# Fitting a minibinder to a DUF2622 protein

The surface this binder covers lies on a DUF2622 domain-containing protein from Morganellaceae. It spans a helical face, where nonpolar side chains sit among charged ones, and extends to neighbouring strands and loops. The binder has 64 residues and three helices.

Target sequence: MSEYLVRVEIYDASIEDYEFLHNAMSGIGMYKSLHIQGLDLKALPDGTYFGASLLTAIALRDRVLAISRPLSSDEPSIFVAQVSDWASCLHSLN

Starting binder sequence: SKDYLEELEKIAKKLKGRGLKLEEVVEKLMGAKSREEARKIAEIFKKIFKEAKKEVEEERKKEQ

The predicted pose of the binder on its target:
């Protein structure tokens, strides 16, 4: 089980497309929020997701591409990084 | 949403009640043979997600 940071950018997408993106990403364990020590959920920057997965970075990227490509007028821009340490300064999700 | 993870769990439950799992949506998109097929798949599931989200919102209003 590895922790990943995912950045995805899609183009000319509607509000419904972004909602689909967020929901489908949660289906592969990638969330637009961070949970810190049982406190408020923190919002990751737009297009940024974090989570844990048994998948390799390549397999995770392939799924992110499959989710995002039909929502975008141009090829999505995708970056997947396995992370060993992280820190944040983020706003609450509320 | 004021509780993002709770909303996701409720939406997932509504989808499961319709015979859908979120991971299966992703696997169907992975299996698409063309960009056009992927777009049709995404359109179908966007409609289902919208309906599921409406149900969650209606339940939240009843709890207020």
């Amino acid at each position: 089980m590895s922790e990943y940071l995912v950045r995805v950018e899609i183009y000319d997408a509607s509000i419904e497309d972004y909602e689909f993106l967020h929901n489908a990403m949660s289906g592969i364990g990638m969330y637009k929020s961070l949970h810190i020590q049982g406190l408020d959920l923190k919002a990751l920057p737009d297009g940024t997701y974090f989570g844990a997965s048994l998948l390799t970075a390549i397999a995770l990227r392939d799924r992110v591409l499959a989710i995002s490509r039909p929502l975008s007028s141009d090829e999505p821009s995708i970056f997947v990084a396995q992370v060993s340490d992280w820190a944040s300064c983020l706003h609450s999700l509320n | 949403s004021k509780d993002y993870l709770e909303e996701l769990e409720k939406i997932a439950k509504k989808l499961k009640g319709r015979g859908l799992k979120l991971e299966e949506v992703v696997e169907k998109l992975m299996g698409a043979k063309s960009r056009e097929e992927a777009r049709k798949i995404a359109e179908i599931f966007k409609k289902i997600f919208k309906e599921a989200k409406k149900e969650v919102e209606e339940e939240r209003k009843k709890e207020q």

All structures and binding outcomes here come from computation, and none has been measured. Each round mutates the best design so far, called the reference, beginning with the starting binder.

## Round 1: E27M

Q: Does predicted binding survive E27M intact?

A: Yes, it is about the same, and the reference stays. Glu27, in binder helix 2, has no steady partner on the target, and methionine only grazes target Arg63. Binder Leu29 loses contact with target Ile67 at no evident cost.

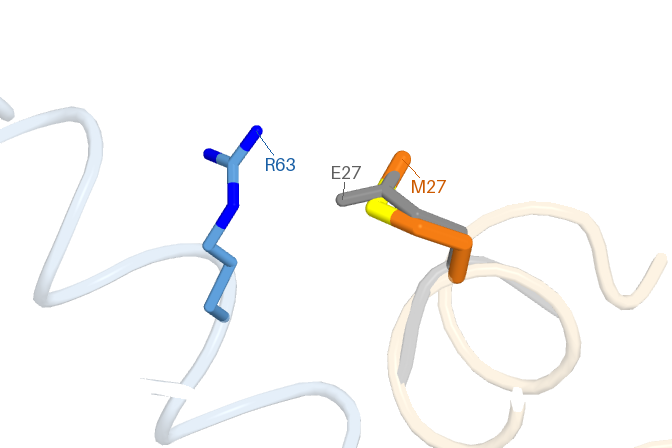
E27M beside target Arg63, with the old side chain gray, the new one orange and target residues blue. Dashes in these pictures mark polar contacts in a single prediction; only those that persist from model to model count as bonds in the text.

## Round 2: K2L

Q: How does K2L stack up against the reference on predicted binding?

A: Roughly level, so it is not kept. Lys2, in the binder's opening loop, only brushes target Asn94, and leucine finds no lasting contact. A nonpolar side chain probably offers little when it has nothing to lie against.

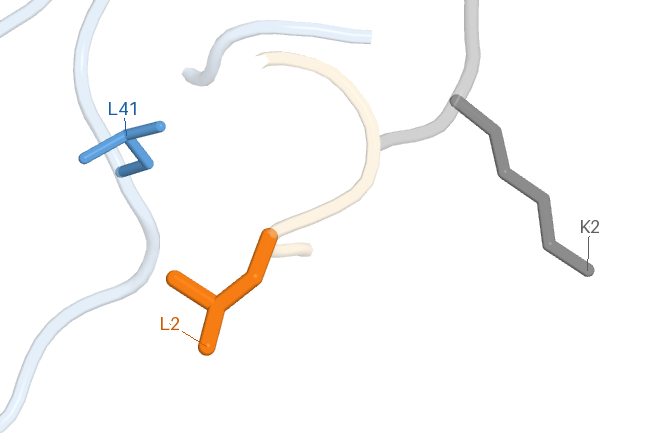
K2L and target Leu41, with the old binder laid onto the new pose.

## Round 3: S1I, L5F, L22N, K53I

Q: How would you characterise the predicted outcome of S1I, L5F, L22N and K53I together?

A: Greatly impaired binding is predicted, and the set is dropped. At the binder's tip, Ile1 loses faint contacts with target Leu93 and Asn94. In helix 1, Phe5 keeps target Leu41 and adds Tyr31 and His35. In helix 2, Asn22 trades packing against target Asn23 for hydrogen bonds to its backbone and to target Ser26. In helix 3, Ile53 gives up a salt bridge with target Glu19. The lost packing and charge pair are plausible causes, but this round isolates no single mutation.

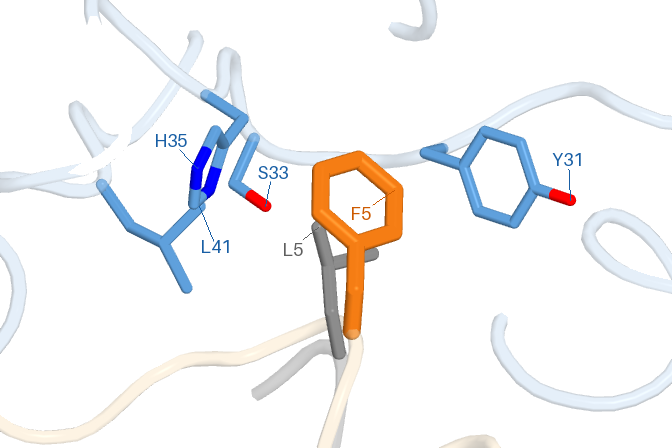
L5F with target Tyr31, Ser33, His35 and Leu41.

## Round 4: L29G

Q: Is the L29G variant a weaker or stronger partner for the target?

A: Much weaker, by prediction, and it is discarded. Leu29, in binder helix 2, rests against target Phe20, Ala66 and Ile67. With glycine, the binder cannot be placed reliably. Glycine removes the side chain covering this nonpolar patch and may also loosen the helix.

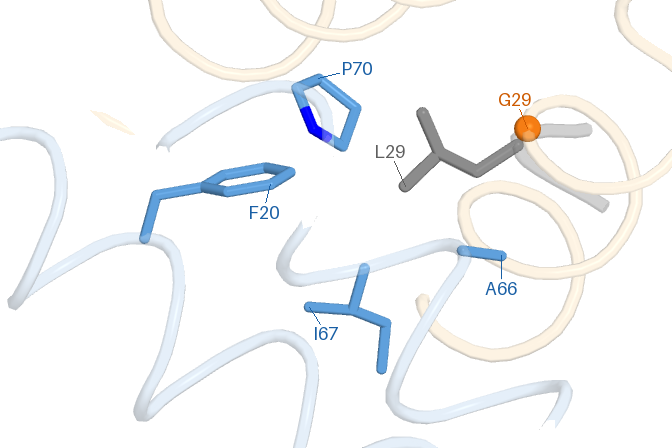
L29G with target Phe20, Ala66, Ile67 and Pro70.

## Round 5: K46V

Q: Is K46V expected to keep, gain or lose binding?

A: It is expected to lose some binding, so lysine stays. Lys46, in binder helix 3, lies against target Phe20 and forms a salt bridge with target Asp17. Valine touches target Glu16 and Phe20 but cannot pair with a charge, which probably explains the decline.

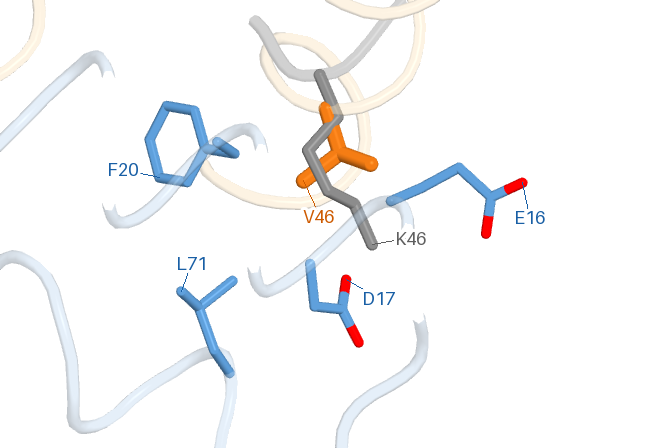
K46V with target Glu16, Asp17, Phe20 and Leu71.

## Round 6: K46N

Q: Would K46N bind the target better or worse than the reference?

A: Far worse in the prediction, and lysine again stays. Asparagine still meets target Phe20 but loses the bridge to Asp17. Binder Arg35 also loses its bridge to target Glu75, and binder Ala42 parts from target Pro70, although new contacts form elsewhere. Lysine seems to suit this site because it offers both a nonpolar stem and a positive tip. Valine supplies only nonpolar surface, and asparagine is a poor substitute for either.

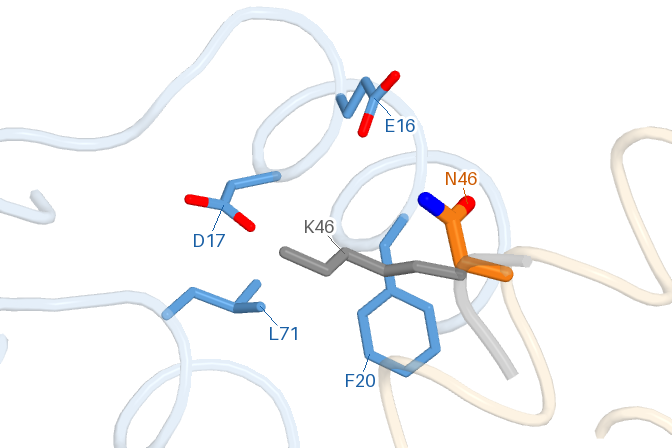
K46N with target Glu16, Asp17, Phe20 and Leu71.

## Round 7: F45R

Q: Does predicted binding survive F45R intact?

A: No, predicted binding weakens sharply, and the reference stands. Phe45, in binder helix 3, meets the ring of target Phe20. The arginine variant yields no trustworthy arrangement of the complex, plausibly because it puts a charge where two aromatic side chains shelter each other from water.

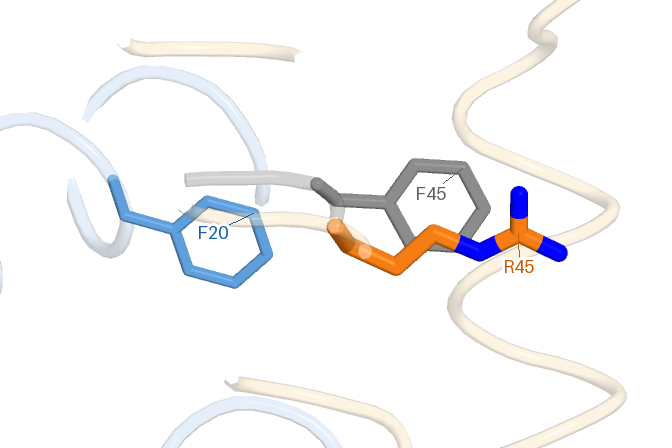
F45R with target Phe20.

## Round 8: V26A

Q: How does V26A compare with the reference on predicted binding?

A: Ahead of it, and this variant becomes the reference. Val26, in binder helix 2, contacts target Ala24, Ile28, Arg63 and Ile67, whereas alanine keeps only Arg63 and Ile67. Binder Leu29 and Met30 also shed contacts, so the contacts do not explain the gain. Alanine favors helices more than β-branched valine does, and its smaller size may ease the fit.

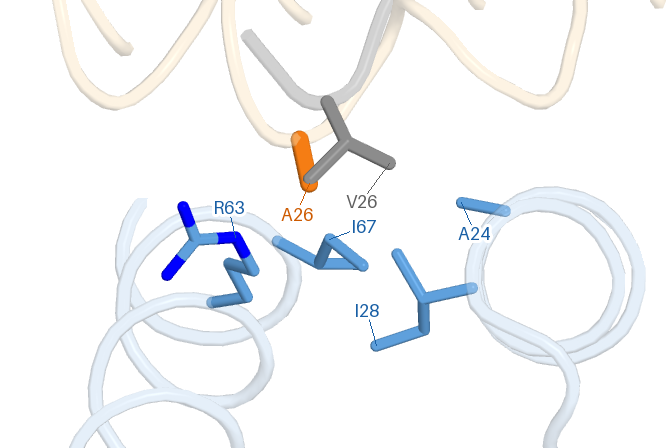
V26A with target Ala24, Ile28, Arg63 and Ile67.

## Round 9: Y4F, E23S, L29I, A32P

Q: What is the predicted outcome of combining Y4F, E23S, L29I and A32P?

A: Severely impaired binding is predicted, and the set is rejected. In the reference, binder Tyr4 contacts target Lys32, Ser33 and Leu93, binder Glu23 skims target Gly27, and binder Leu29 meets target Ala66. Ala32, in a binder loop, has no steady partner. The variant has no dependable placement to compare. Branching at position 29 or a rigid proline could disturb the binder's shape, but the cause is unresolved.

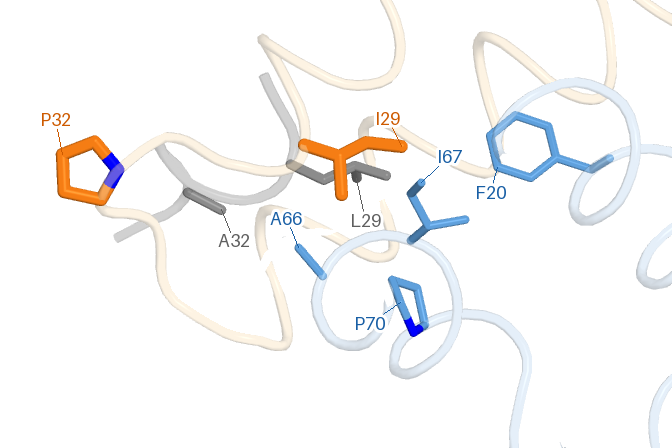
L29I and A32P with target Phe20, Ala66, Ile67 and Pro70.

## Round 10: E23S

Q: Does E23S alone make a weaker or stronger partner?

A: Apparently neither, as modelled, so the reference is unchanged. At this spot in binder helix 2, glutamate and serine both just graze target Gly27. E23S by itself therefore does not account for the previous round's loss.

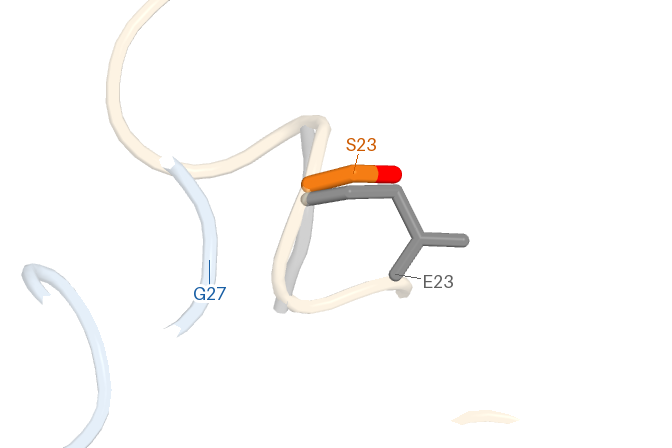
E23S with target Gly27.

## Round 11: E27Y

Q: Should we expect E27Y to keep, gain or lose binding?

A: A large loss is expected, and glutamate stays. In the present reference, binder Glu27 forms a salt bridge with target Arg63, while the tyrosine variant's position on the target is uncertain. Methionine is tolerated in round 1, where the reference lacks that bridge. The charge may matter more after V26A, or the bulky ring may fit poorly.

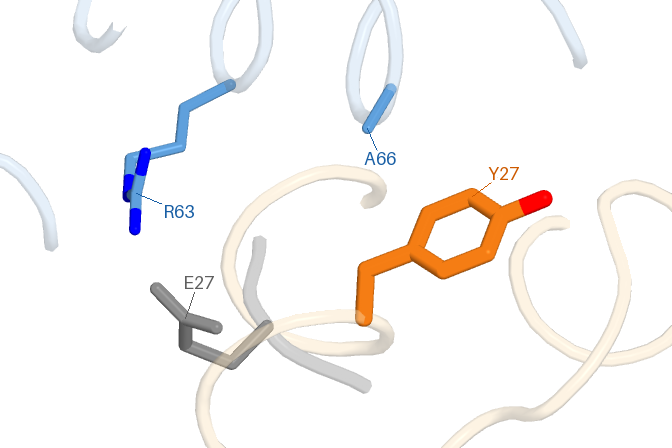
E27Y with target Arg63 and Ala66, the variant laid onto the earlier design's pose.

## Round 12: L5F

Q: Would L5F alone bind better or worse than the reference?

A: Better, by prediction, and it is carried forward. Leu5, in binder helix 1, reaches only target Leu41. Phenylalanine also reaches target Tyr31 and His35, and binder Tyr4 gains contact with target Tyr31 and a hydrogen bond to the backbone of target Lys32. A broad ring seems well suited to this partly aromatic surface. The loss in round 3 thus probably involves the accompanying mutations.

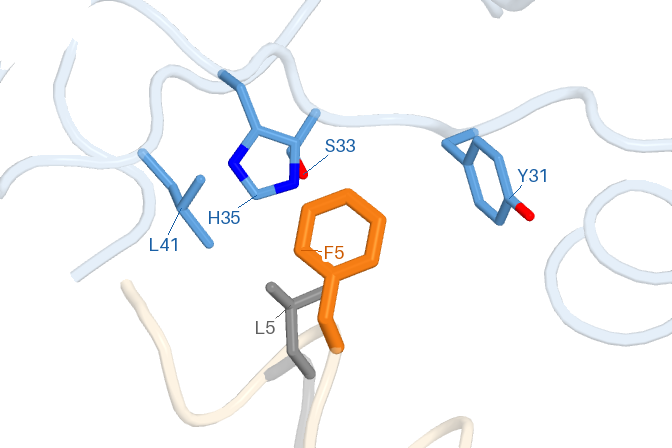
L5F with target Tyr31, Ser33, His35 and Leu41.

## Round 13: F49Q

Q: Does predicted binding come through F49Q intact?

A: No, it is predicted to weaken greatly, so phenylalanine stays. Both side chains contact target Asn23 from binder helix 3, so the local contacts do not explain the drop. Farther away, binder Tyr4 loses its hold on target Tyr31 and Lys32. The ring may help keep the binder's helices in position.

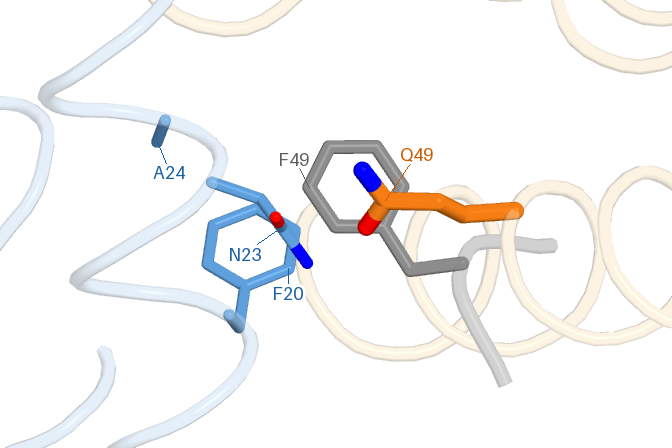
F49Q with target Phe20, Asn23 and Ala24.

## Round 14: F5D

Q: How does F5D stack up against the reference on predicted binding?

A: Behind it, and it is not adopted. Aspartate retains none of binder Phe5's contacts with target Tyr31, His35 and Leu41. Binder Tyr4 and Leu8 also let go of target Tyr31. A short, charged side chain appears unable to cover this patch.

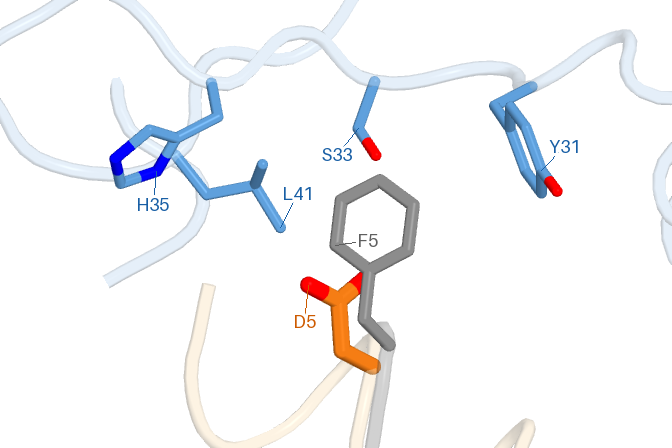
F5D with target Tyr31, Ser33, His35 and Leu41.

## Round 15: Y4E, E23S, K28M, V56I

Q: How would you characterise the predicted outcome of Y4E, E23S, K28M and V56I together?

A: Improved binding is predicted, and all four enter the reference. Like the tyrosine it replaces, binder Glu4 contacts target Tyr31 and Lys32 and hydrogen-bonds to the latter's backbone. It gives up target Leu93 but adds hydrogen bonds to the backbone and side chain of target Ser33. Binder Ser23 still only skims target Gly27, and positions 28 and 56, in helices 2 and 3, have no steady target contact before or after. Binder Asp3, Val25 and Leu29 gain contacts with target Leu41, Ala24 and Ile67, respectively. The new hydrogen bonds may help, but no single mutation can be credited.

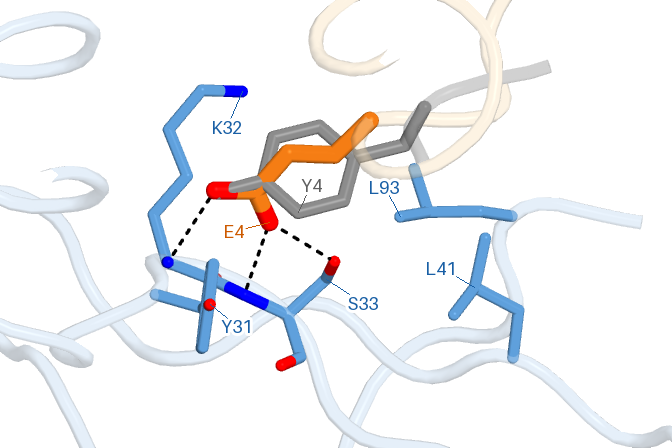
Y4E with target Tyr31, Lys32, Ser33, Leu41 and Leu93.

## Round 16: F5L

Q: Is the F5L variant a weaker or stronger partner?

A: Weaker, the prediction suggests, and phenylalanine remains. Binder Phe5 now spans target Tyr31, Ser33, His35 and Leu41. Leucine holds none of them steadily, and binder Asp3 loses target Leu41 too. Together with rounds 12 and 14, this suggests that the ring's reach and shape matter beyond its nonpolar character.

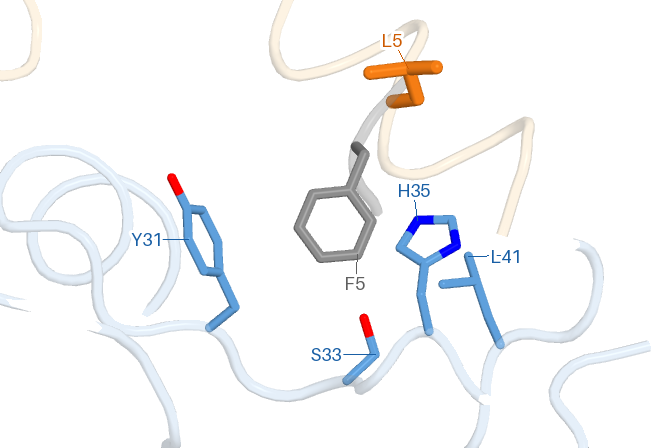
F5L with target Tyr31, Ser33, His35 and Leu41.

## Round 17: E4D

Q: Is E4D expected to keep, gain or lose binding?

A: It is expected to keep it, and the reference retains glutamate. Binder Asp4 loses contact with target Tyr31 and the backbone hydrogen bonds to Lys32 and Ser33. It still hydrogen-bonds to the side chain of target Ser33 and gains a salt bridge with target Lys32. These changes seem to balance.

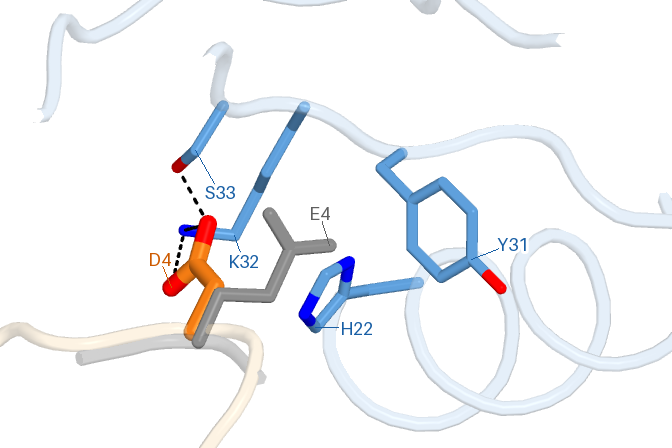
E4D with target His22, Tyr31, Lys32 and Ser33.

## The resulting design

The best design is the one from round 15, carrying Y4E, L5F, E23S, V26A, K28M and V56I. It is predicted to bind far better than the starting binder, and its interface is modelled with confidence.

Final binder sequence: SKDEFEELEKIAKKLKGRGLKLSEVAEMLMGAKSREEARKIAEIFKKIFKEAKKEIEEERKKEQ

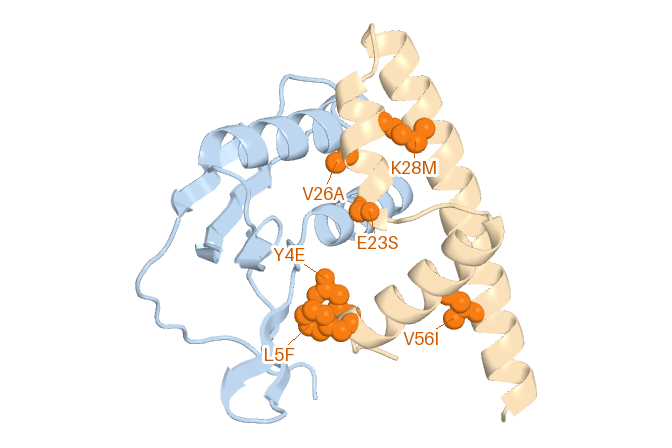
The whole final complex, with the target pale blue, the binder pale orange and side chains that differ from the start as orange spheres.

## What this target wants from a binder

On the target's helical face, the predictions favor nonpolar cover around Phe20, Ala66 and Ile67. Binder Leu29, Phe45 and Phe49 help supply it, and replacing them with glycine, arginine and glutamine, respectively, brings large predicted losses. At binder position 26, alanine is favored over valine even though it touches less of the target.

Around that patch, the predictions favor complementary charges. The clearest case is binder Lys46 opposite target Asp17, where neither valine nor asparagine serves as well. Binder Glu27 pairs with target Arg63, and tyrosine is best avoided there. Binder Arg35 and Lys53 pair with target Glu75 and Glu19, though neither is tested alone.

Near the target's strands, the predictions favor phenylalanine at binder position 5, against target Tyr31, His35 and Leu41, over leucine or aspartate. At binder position 4, glutamate and aspartate do about equally well, each hydrogen-bonding to target Ser33.